Side-chain chemistry at a nanobody interface with a clostridial protein

A lone tryptophan, in a helical stretch shared with an arginine and a lysine, distinguishes this site on an ABC transporter substrate-binding protein from Clostridium. All structures and outcomes here are computed predictions, not measurements.

Target sequence: MFNRIITRFVSRKGIVIKNLKDLSGKKIAVPQFGNTQDLTLRKILSDNGLKDKTKGGTVEVRQAANADILALLQKGDIDAALVPEPWGSRLIKEKSANIILDYKDVFR

Starting nanobody: EVQLVESGGGLVQPGGSLRLSCAASGFTFIDYVMAWFRQAPGKEREFVAESIDEDIINYGASVVGRFTMSRDDSKNTVYLQMNSLRAEDTAVYYCAARDLTAEEEASYYWGQGTLVTVSS

Predicted complex (target, then binder):
């Protein structure tokens, strides 16, 4: 069955993320540590030779509720986020965020 | 009741073109993200394209530059124009829809699929 949680990876306007190694030094939000989005992010980082700061890496991983992501992106308090649908598509439709194009890792 | 009905599949030679259609009913069409997925034998279902609205369309890396998705909100229909077809494009193609306005996590509704075979 294909009724899986759909996770989107989006970035704030004003930065360019062309590939997943560009996540180095970025601030990335997930809705809750340990959830699908957090586990997906940790795999993305590991697959690209990156780690969160609590593990000696360069990526700052933060917890933020789905409803707060828009404001955090607009203020520049975070650079990117993994969110479940429909939150990601709403941000894209409102032109408030860009899709990070390595989407195959977030449509599983 | 949500219904998605694909059509336009068939046998085509490598380098050829094919246009798929998906007629949708049972929901407010403009509130939904429409998508195409495909599944080749023995493989997981693969994202092909999505249309968040008539203007915002995203493609899978394997088809970008060759496939064009469009939607006609007045006809509740989405299309997939497939050009420069290759043997690896052989798959069952599925129309899918998910509610952009849902307050909880949304999942896809799926059509029954249409078979595309690319072979000499």
């Amino acid at each position: 069955m294909f009724n899986r949680i759909i996770t989107r990876f989006v970035s704030r306007k004003g930065i360019v993320i062309k590939n997943l190694k560009d996540l180095s030094g970025k601030k990335i939000a997930v809705p809750q540590f340990g959830n699908t989005q957090d586990l997906t992010l940790r795999k993305i980082l590991s697959d690209n030779g990156l780690k969160d700061k609590t593990k000696g890496g360069t990526v700052e991983v933060r917890q933020a509720a789905n409803a707060d992501i828009l404001a955090l992106l607009q203020k520049g308090d975070i650079d990117a986020a993994l969110v479940p649908e429909p939150w990601g598509s709403r941000l894209i439709k409102e032109k408030s965020a860009n899709i990070i194009l390595d989407y195959k890792d977030v449509f599983r | 009741e949500v219904q998605l009905v694909e059509s336009g599949g068939g046998l085509v030679q490598p380098g050829g073109s094919l246009r798929l259609s998906c007629a949708a009913s049972g929901f407010t069409f403009i509130d939904y993200v429409m998508a195409w997925f495909r599944q080749a034998p023995g493989k997981e279902r693969e994202f092909v394209a999505e249309s968040i609205d008539e203007d915002i369309i995203n493609y899978g890396a394997s088809v970008v530059g060759r496939f064009t998705m469009s939607r006609d909100d007045s006809k509740n229909t989405v299309y997939l124009q497939m050009n420069s077809l290759r043997a690896e494009d052989t798959a069952v193609y599925y129309c899918a829809a998910r509610d952009l306005t849902a307050e909880e996590e949304a999942s896809y509704y799926w059509g029954q699929g249409t078979l595309v075979t690319v072979s000499s």

Numbering is sequential along each chain rather than by an antibody scheme. Initially, the binder's CDR2 lies against target Ser89, Ile92 and Lys93, its Glu50 pairs with target Arg8, and its CDR3 reaches target Ile6, Glu85 and Arg90. Each design mutates the incumbent, the best binder so far.

(1) What phenylalanine in place of Ile52, serine in place of Asp53 and asparagine in place of Ile56 do to predicted binding is strengthen it, and all are kept. The ring covers target Ser89, Ile92 and Lys93, as isoleucine does. Position 53 gives up its salt bridge to target Lys93, while position 56 trades packing for a hydrogen bond to the target's Ile92 backbone. Binder Asp55 also pairs with target Lys95. No single mutation can be credited.

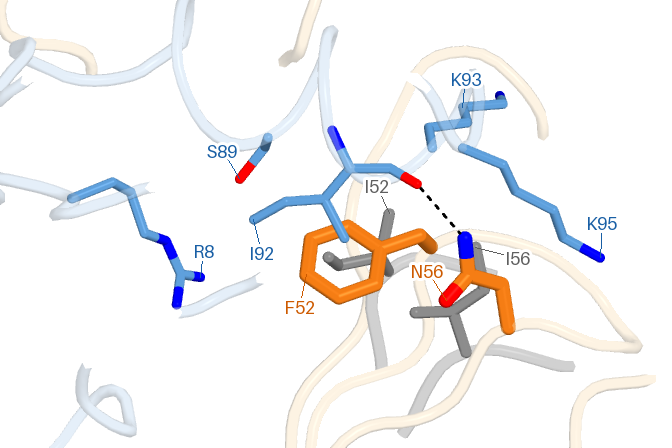
Phenylalanine in place of Ile52 and asparagine in place of Ile56, old side chains gray and new orange, with target Ser89, Ile92, Lys93 and Lys95 in blue. Dashes in these pictures mark polar contacts in a single prediction; the discussion ignores those that don't recur across predictions.

(2) The variant with tyrosine in place of Val33, glutamate in place of Asn56 and leucine in place of Ser107 is predicted to bind far less strongly, and is discarded. In the incumbent, Asn56 bonds to the target's Ile92 backbone, while the other two residues only graze the target. Glutamate cannot donate such a bond, but the variant has no reliable placement, so the cause is uncertain.

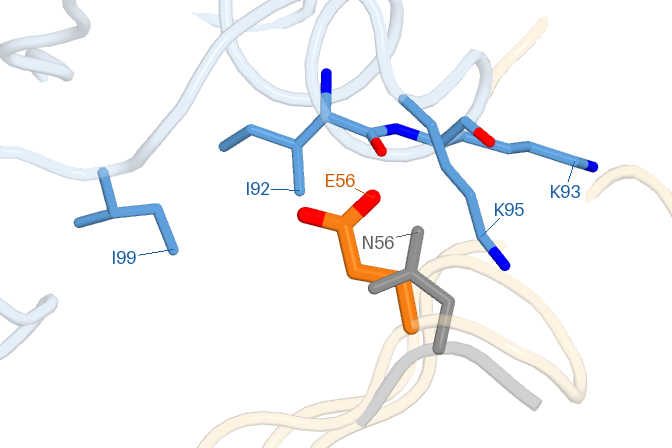
Glutamate in place of Asn56, laid onto the earlier pose, with target Ile92, Lys93 and Lys95.

(3) With methionine in place of Phe52, leucine in place of Asp55 and arginine in place of Ser107, the computed binding outlook is strongly negative. The mutations remove the ring lying on the target helix and the charge paired with target Lys95. Either loss might matter, but no credible complex emerges to distinguish them, and the incumbent stands.

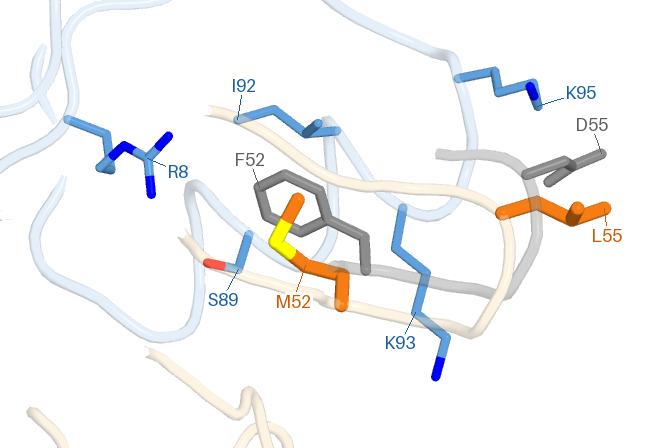
Methionine in place of Phe52 and leucine in place of Asp55, with target Ile92, Lys93 and Lys95.

(4) In terms of predicted binding, leucine in place of Arg98 makes the binder superior to the incumbent, which it replaces. The arginine forms a salt bridge with target Glu85 and a hydrogen bond to Ser89, but sits near the target's positive Arg8. Leucine keeps the packing against Glu85 without a charge. Relief of repulsion plausibly outweighs the lost polar contacts, which include binder Asp55's bridge to target Lys95.

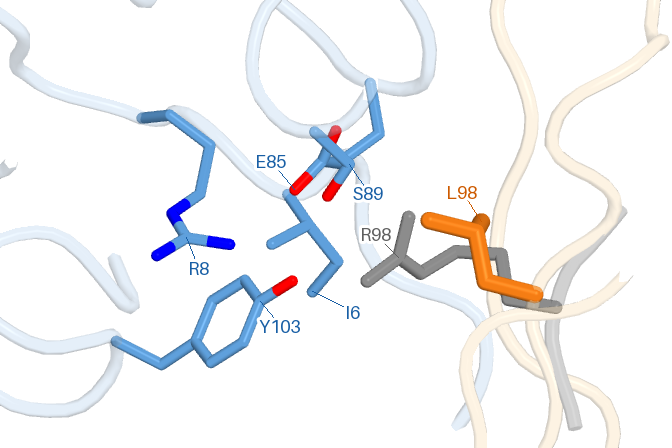
Leucine in place of Arg98, with target Arg8, Glu85 and Ser89.

(5) Should the binder carry tyrosine in place of Asn58 and glutamate in place of Tyr59, its affinity is expected to rise, and both are carried forward. Asn58 only brushes target Ile92 and Ile99, whereas tyrosine rests against Ile99, which binder Phe52 now also reaches. Position 59 makes no lasting contact with either residue. Better hydrophobic coverage is the likelier explanation, although the mutations are not separated.

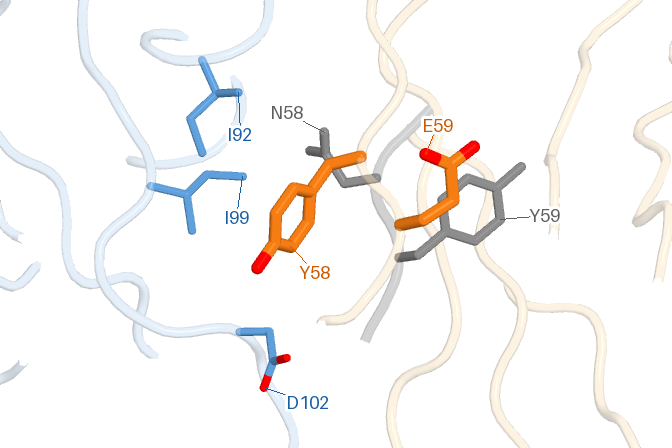
Tyrosine in place of Asn58 and glutamate in place of Tyr59, with target Ile92, Ile99 and Asp102.

(6) What tryptophan in place of Leu100 does to modelled binding is weaken it. Leucine nestles against target Ser89, Arg90 and Lys93. Tryptophan preserves the backbone hydrogen bond to Arg90 but packs only against Lys93, suggesting that the rigid indole fits this helical surface less well. Leucine stays.

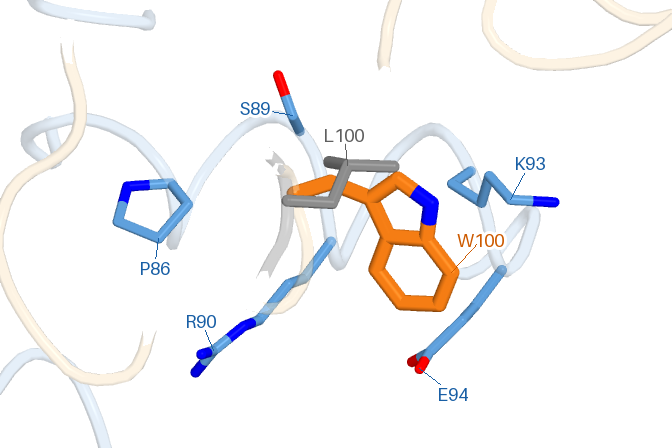
Tryptophan in place of Leu100, with target Ser89, Arg90 and Lys93.

(7) The variant with phenylalanine in place of Leu98 is predicted to bind less strongly and is set aside. The ring retains leucine's contacts with target Glu85 and Pro86 and adds Ile6 and Ser89. The contacts therefore do not explain the decline, though the larger side chain may crowd the space.

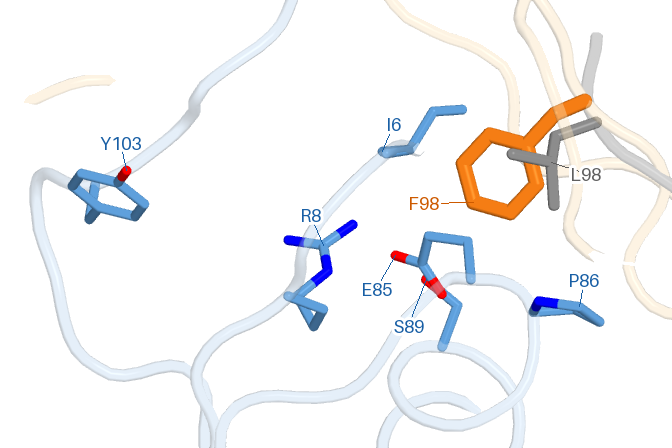
Phenylalanine in place of Leu98, with target Ile6, Glu85, Pro86 and Ser89.

(8) With tyrosine in place of Ile30 and valine in place of Tyr108, the computed binding outlook is negative, and neither is kept. Tyr30 maintains the backbone hydrogen bond to target Lys93 and adds packing there, while Val108 still meets target Ile6. Valine may cover Ile6 less fully, but the contacts offer no clear cause.

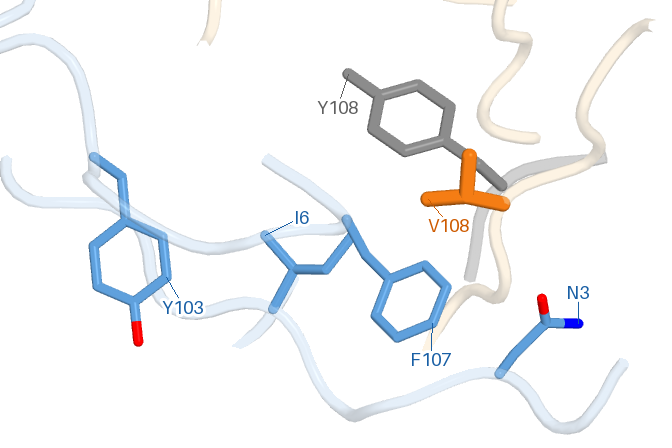
Valine in place of Tyr108, with target Ile6, Tyr103 and Phe107.

(9) In terms of predicted binding, glycine in place of Asp55 makes the binder inferior to the incumbent. By now the aspartate only skims target Lys95, and glycine has no stable partner. Nearby, binder Phe52 loses target Ile99, and binder Asn56 loses its bond to the target's Ile92 backbone. Glycine's flexibility may loosen the loop that positions them.

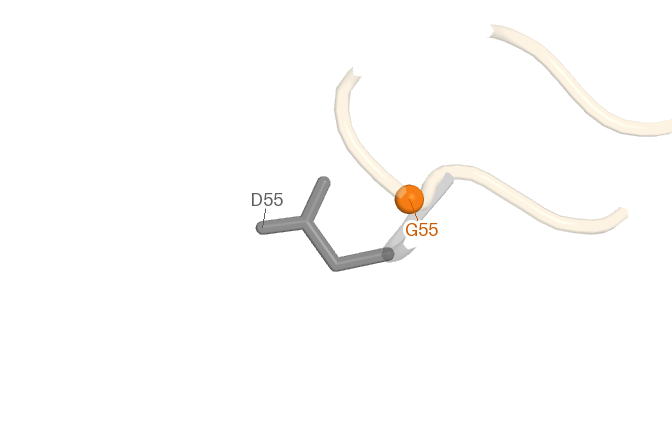
Glycine in place of Asp55, with the old binder laid onto the new pose.

(10) Should the binder carry threonine in place of Val33, isoleucine in place of Leu98 and histidine in place of Ser107, its affinity is expected to fall. Position 33 remains marginal and His107 gains target Asn3, but Ile98 keeps target Glu85 while losing Pro86. Binder Leu100 also stops packing against target Arg90. Branching near the backbone may suit position 98 poorly, though any of these mutations could be responsible. None is retained.

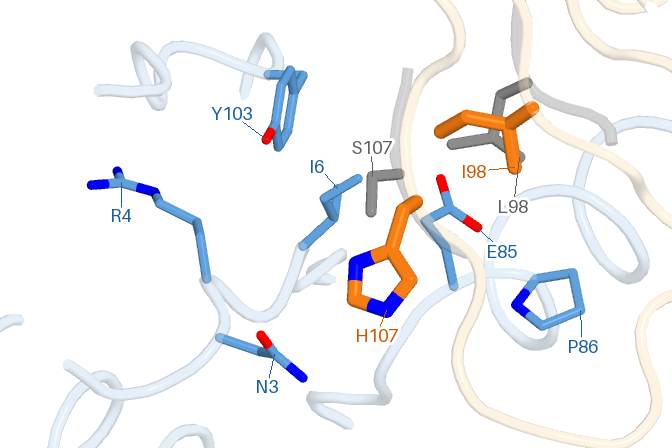
Isoleucine in place of Leu98 and histidine in place of Ser107, with target Asn3, Glu85 and Pro86.

(11) What leucine in place of Phe52 does to predicted binding is weaken it. Leucine still lies along target Ser89, Ile92 and Lys93 but falls short of Ile99. Phenylalanine, which stays, seems to have the reach to span both helix and strand.

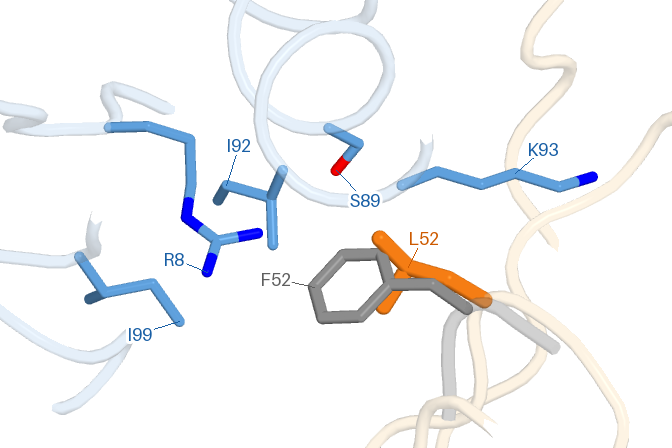
Leucine in place of Phe52, with target Ser89, Ile92, Lys93 and Ile99.

(12) The variant with proline in place of Phe52 is modelled to bind less strongly and is dropped. Proline holds target Lys93 but relinquishes Ser89, Ile92 and Ile99. New contacts between binder Trp110 and target Phe2 apparently cannot make up for the uncovered surface.

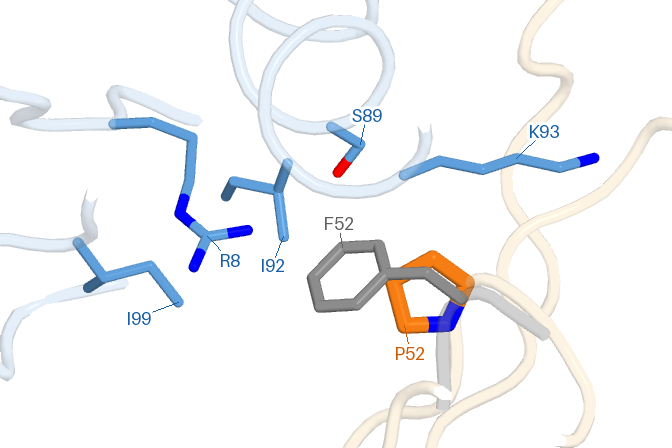
Proline in place of Phe52, with target Ser89, Ile92, Lys93 and Ile99.

(13) With aspartate in place of Glu104, the computed binding outlook is roughly neutral, and the incumbent remains. Either acid makes only glancing contact with target Glu85 and Pro86, so shortening the side chain while keeping its charge presumably changes little.

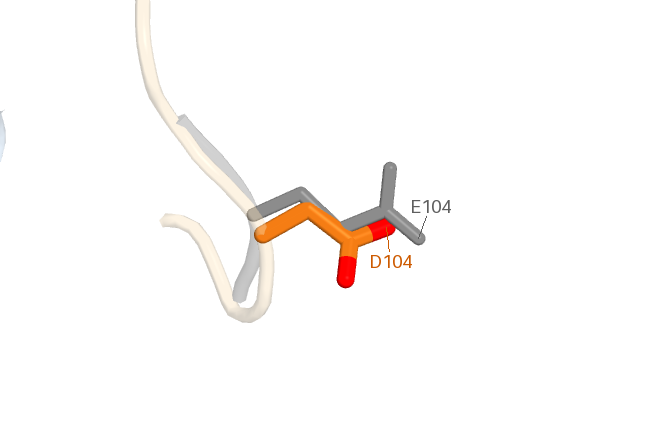
Aspartate in place of the binder's Glu104.

(14) In terms of predicted binding, valine in place of Ile30, arginine in place of Glu50 and valine in place of Thr101 make the binder far inferior to the incumbent. No trustworthy arrangement is found. In the incumbent, Ile30 bonds through its backbone to target Lys93, Thr101 grazes target Arg90, and Glu50 pairs with target Arg8. Turning that salt bridge into repulsion is the natural suspect, although it is not tested alone.

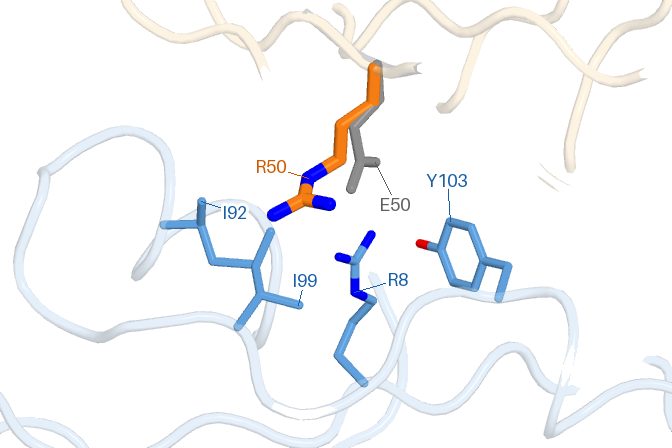
Arginine in place of Glu50, laid onto the earlier pose, with target Arg8, Ile99 and Tyr103.

(15) Should the binder carry tyrosine in place of Glu105, its affinity is expected to rise, and this design becomes the incumbent. Glutamate touches target Ile5 and Pro84, tyrosine only Pro84. The gain may reflect the quality of that contact, since aromatic rings stack well on proline, or the removal of a negative charge near target Glu85.

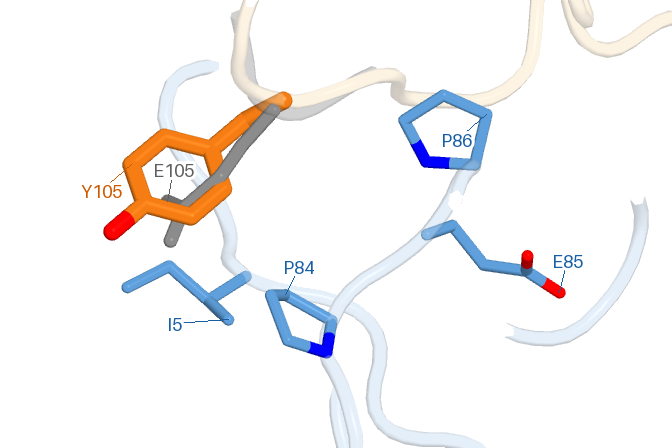
Tyrosine in place of Glu105, with target Ile5, Pro84 and Glu85.

(16) What glutamate in place of Ser107 and isoleucine in place of Tyr108 do to modelled binding is weaken it, so neither is adopted. The serine now hydrogen-bonds to the target's Arg4 backbone, whereas glutamate merely brushes target Ile6. Ile108 keeps the Ile6 contact and adds target Phe107. The lost bond, the lost ring or both may account for the result.

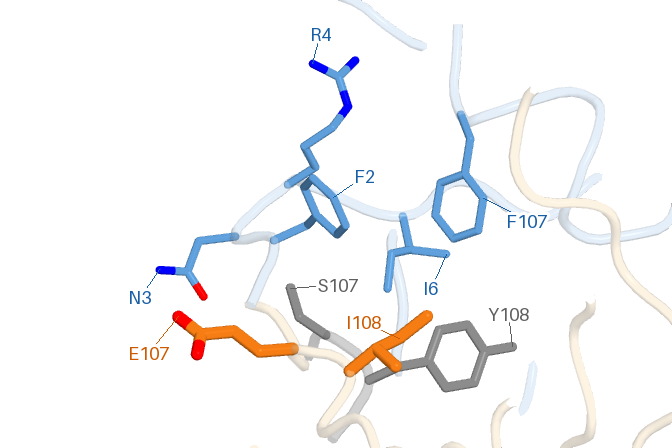
Isoleucine in place of Tyr108 and glutamate in place of Ser107, with target Arg4, Ile6 and Phe107.

(17) The variant with alanine in place of Leu98 is predicted to bind far less strongly, and leucine is retained. Alanine cannot sustain the contacts with target Glu85 and Pro86. Packing also lapses between binder Tyr58 and target Leu101, and between binder Leu100 and target Arg90. The small side chain probably leaves a gap that new contacts with target Asp102 and Lys93 fail to offset.

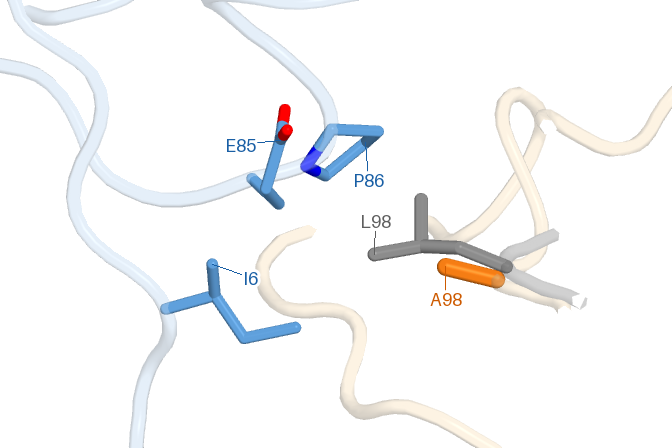
Alanine in place of Leu98, with target Ile6, Glu85 and Pro86.

The best binder overall is design 15, which carries Phe52, Ser53, Asn56, Tyr58, Glu59, Leu98 and Tyr105. Its predicted binding is far better than that of the starting nanobody, and its interface is modelled with confidence.

Final sequence: EVQLVESGGGLVQPGGSLRLSCAASGFTFIDYVMAWFRQAPGKEREFVAESFSEDNIYEGASVVGRFTMSRDDSKNTVYLQMNSLRAEDTAVYYCAALDLTAEEYASYYWGQGTLVTVSS

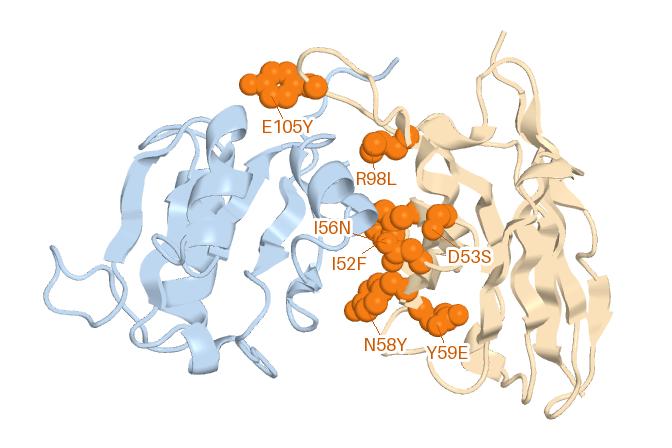
The final complex, target pale blue and binder pale orange, with side chains that differ from the start as orange spheres.

The predictions favor a medium-sized, uncharged side chain at binder position 98, against target Glu85 and Pro86, where leucine outperforms arginine, phenylalanine and especially alanine. On the target helix they prefer leucine to tryptophan at binder position 100, and phenylalanine to smaller residues at 52. Tyrosine at 105 suits target Pro84, and, on evidence from combined mutations, tyrosines at 58 and 108 suit target Ile99 and Ile6 respectively.

Around this packing, the favored binder keeps Glu50 opposite target Arg8, with Asn56 and Ser107 bonding to the target backbone, although none of these is tested alone. Position 104 accepts either acid. The predictions discourage glycine at 55 and, more tentatively, positive charge facing target Arg8.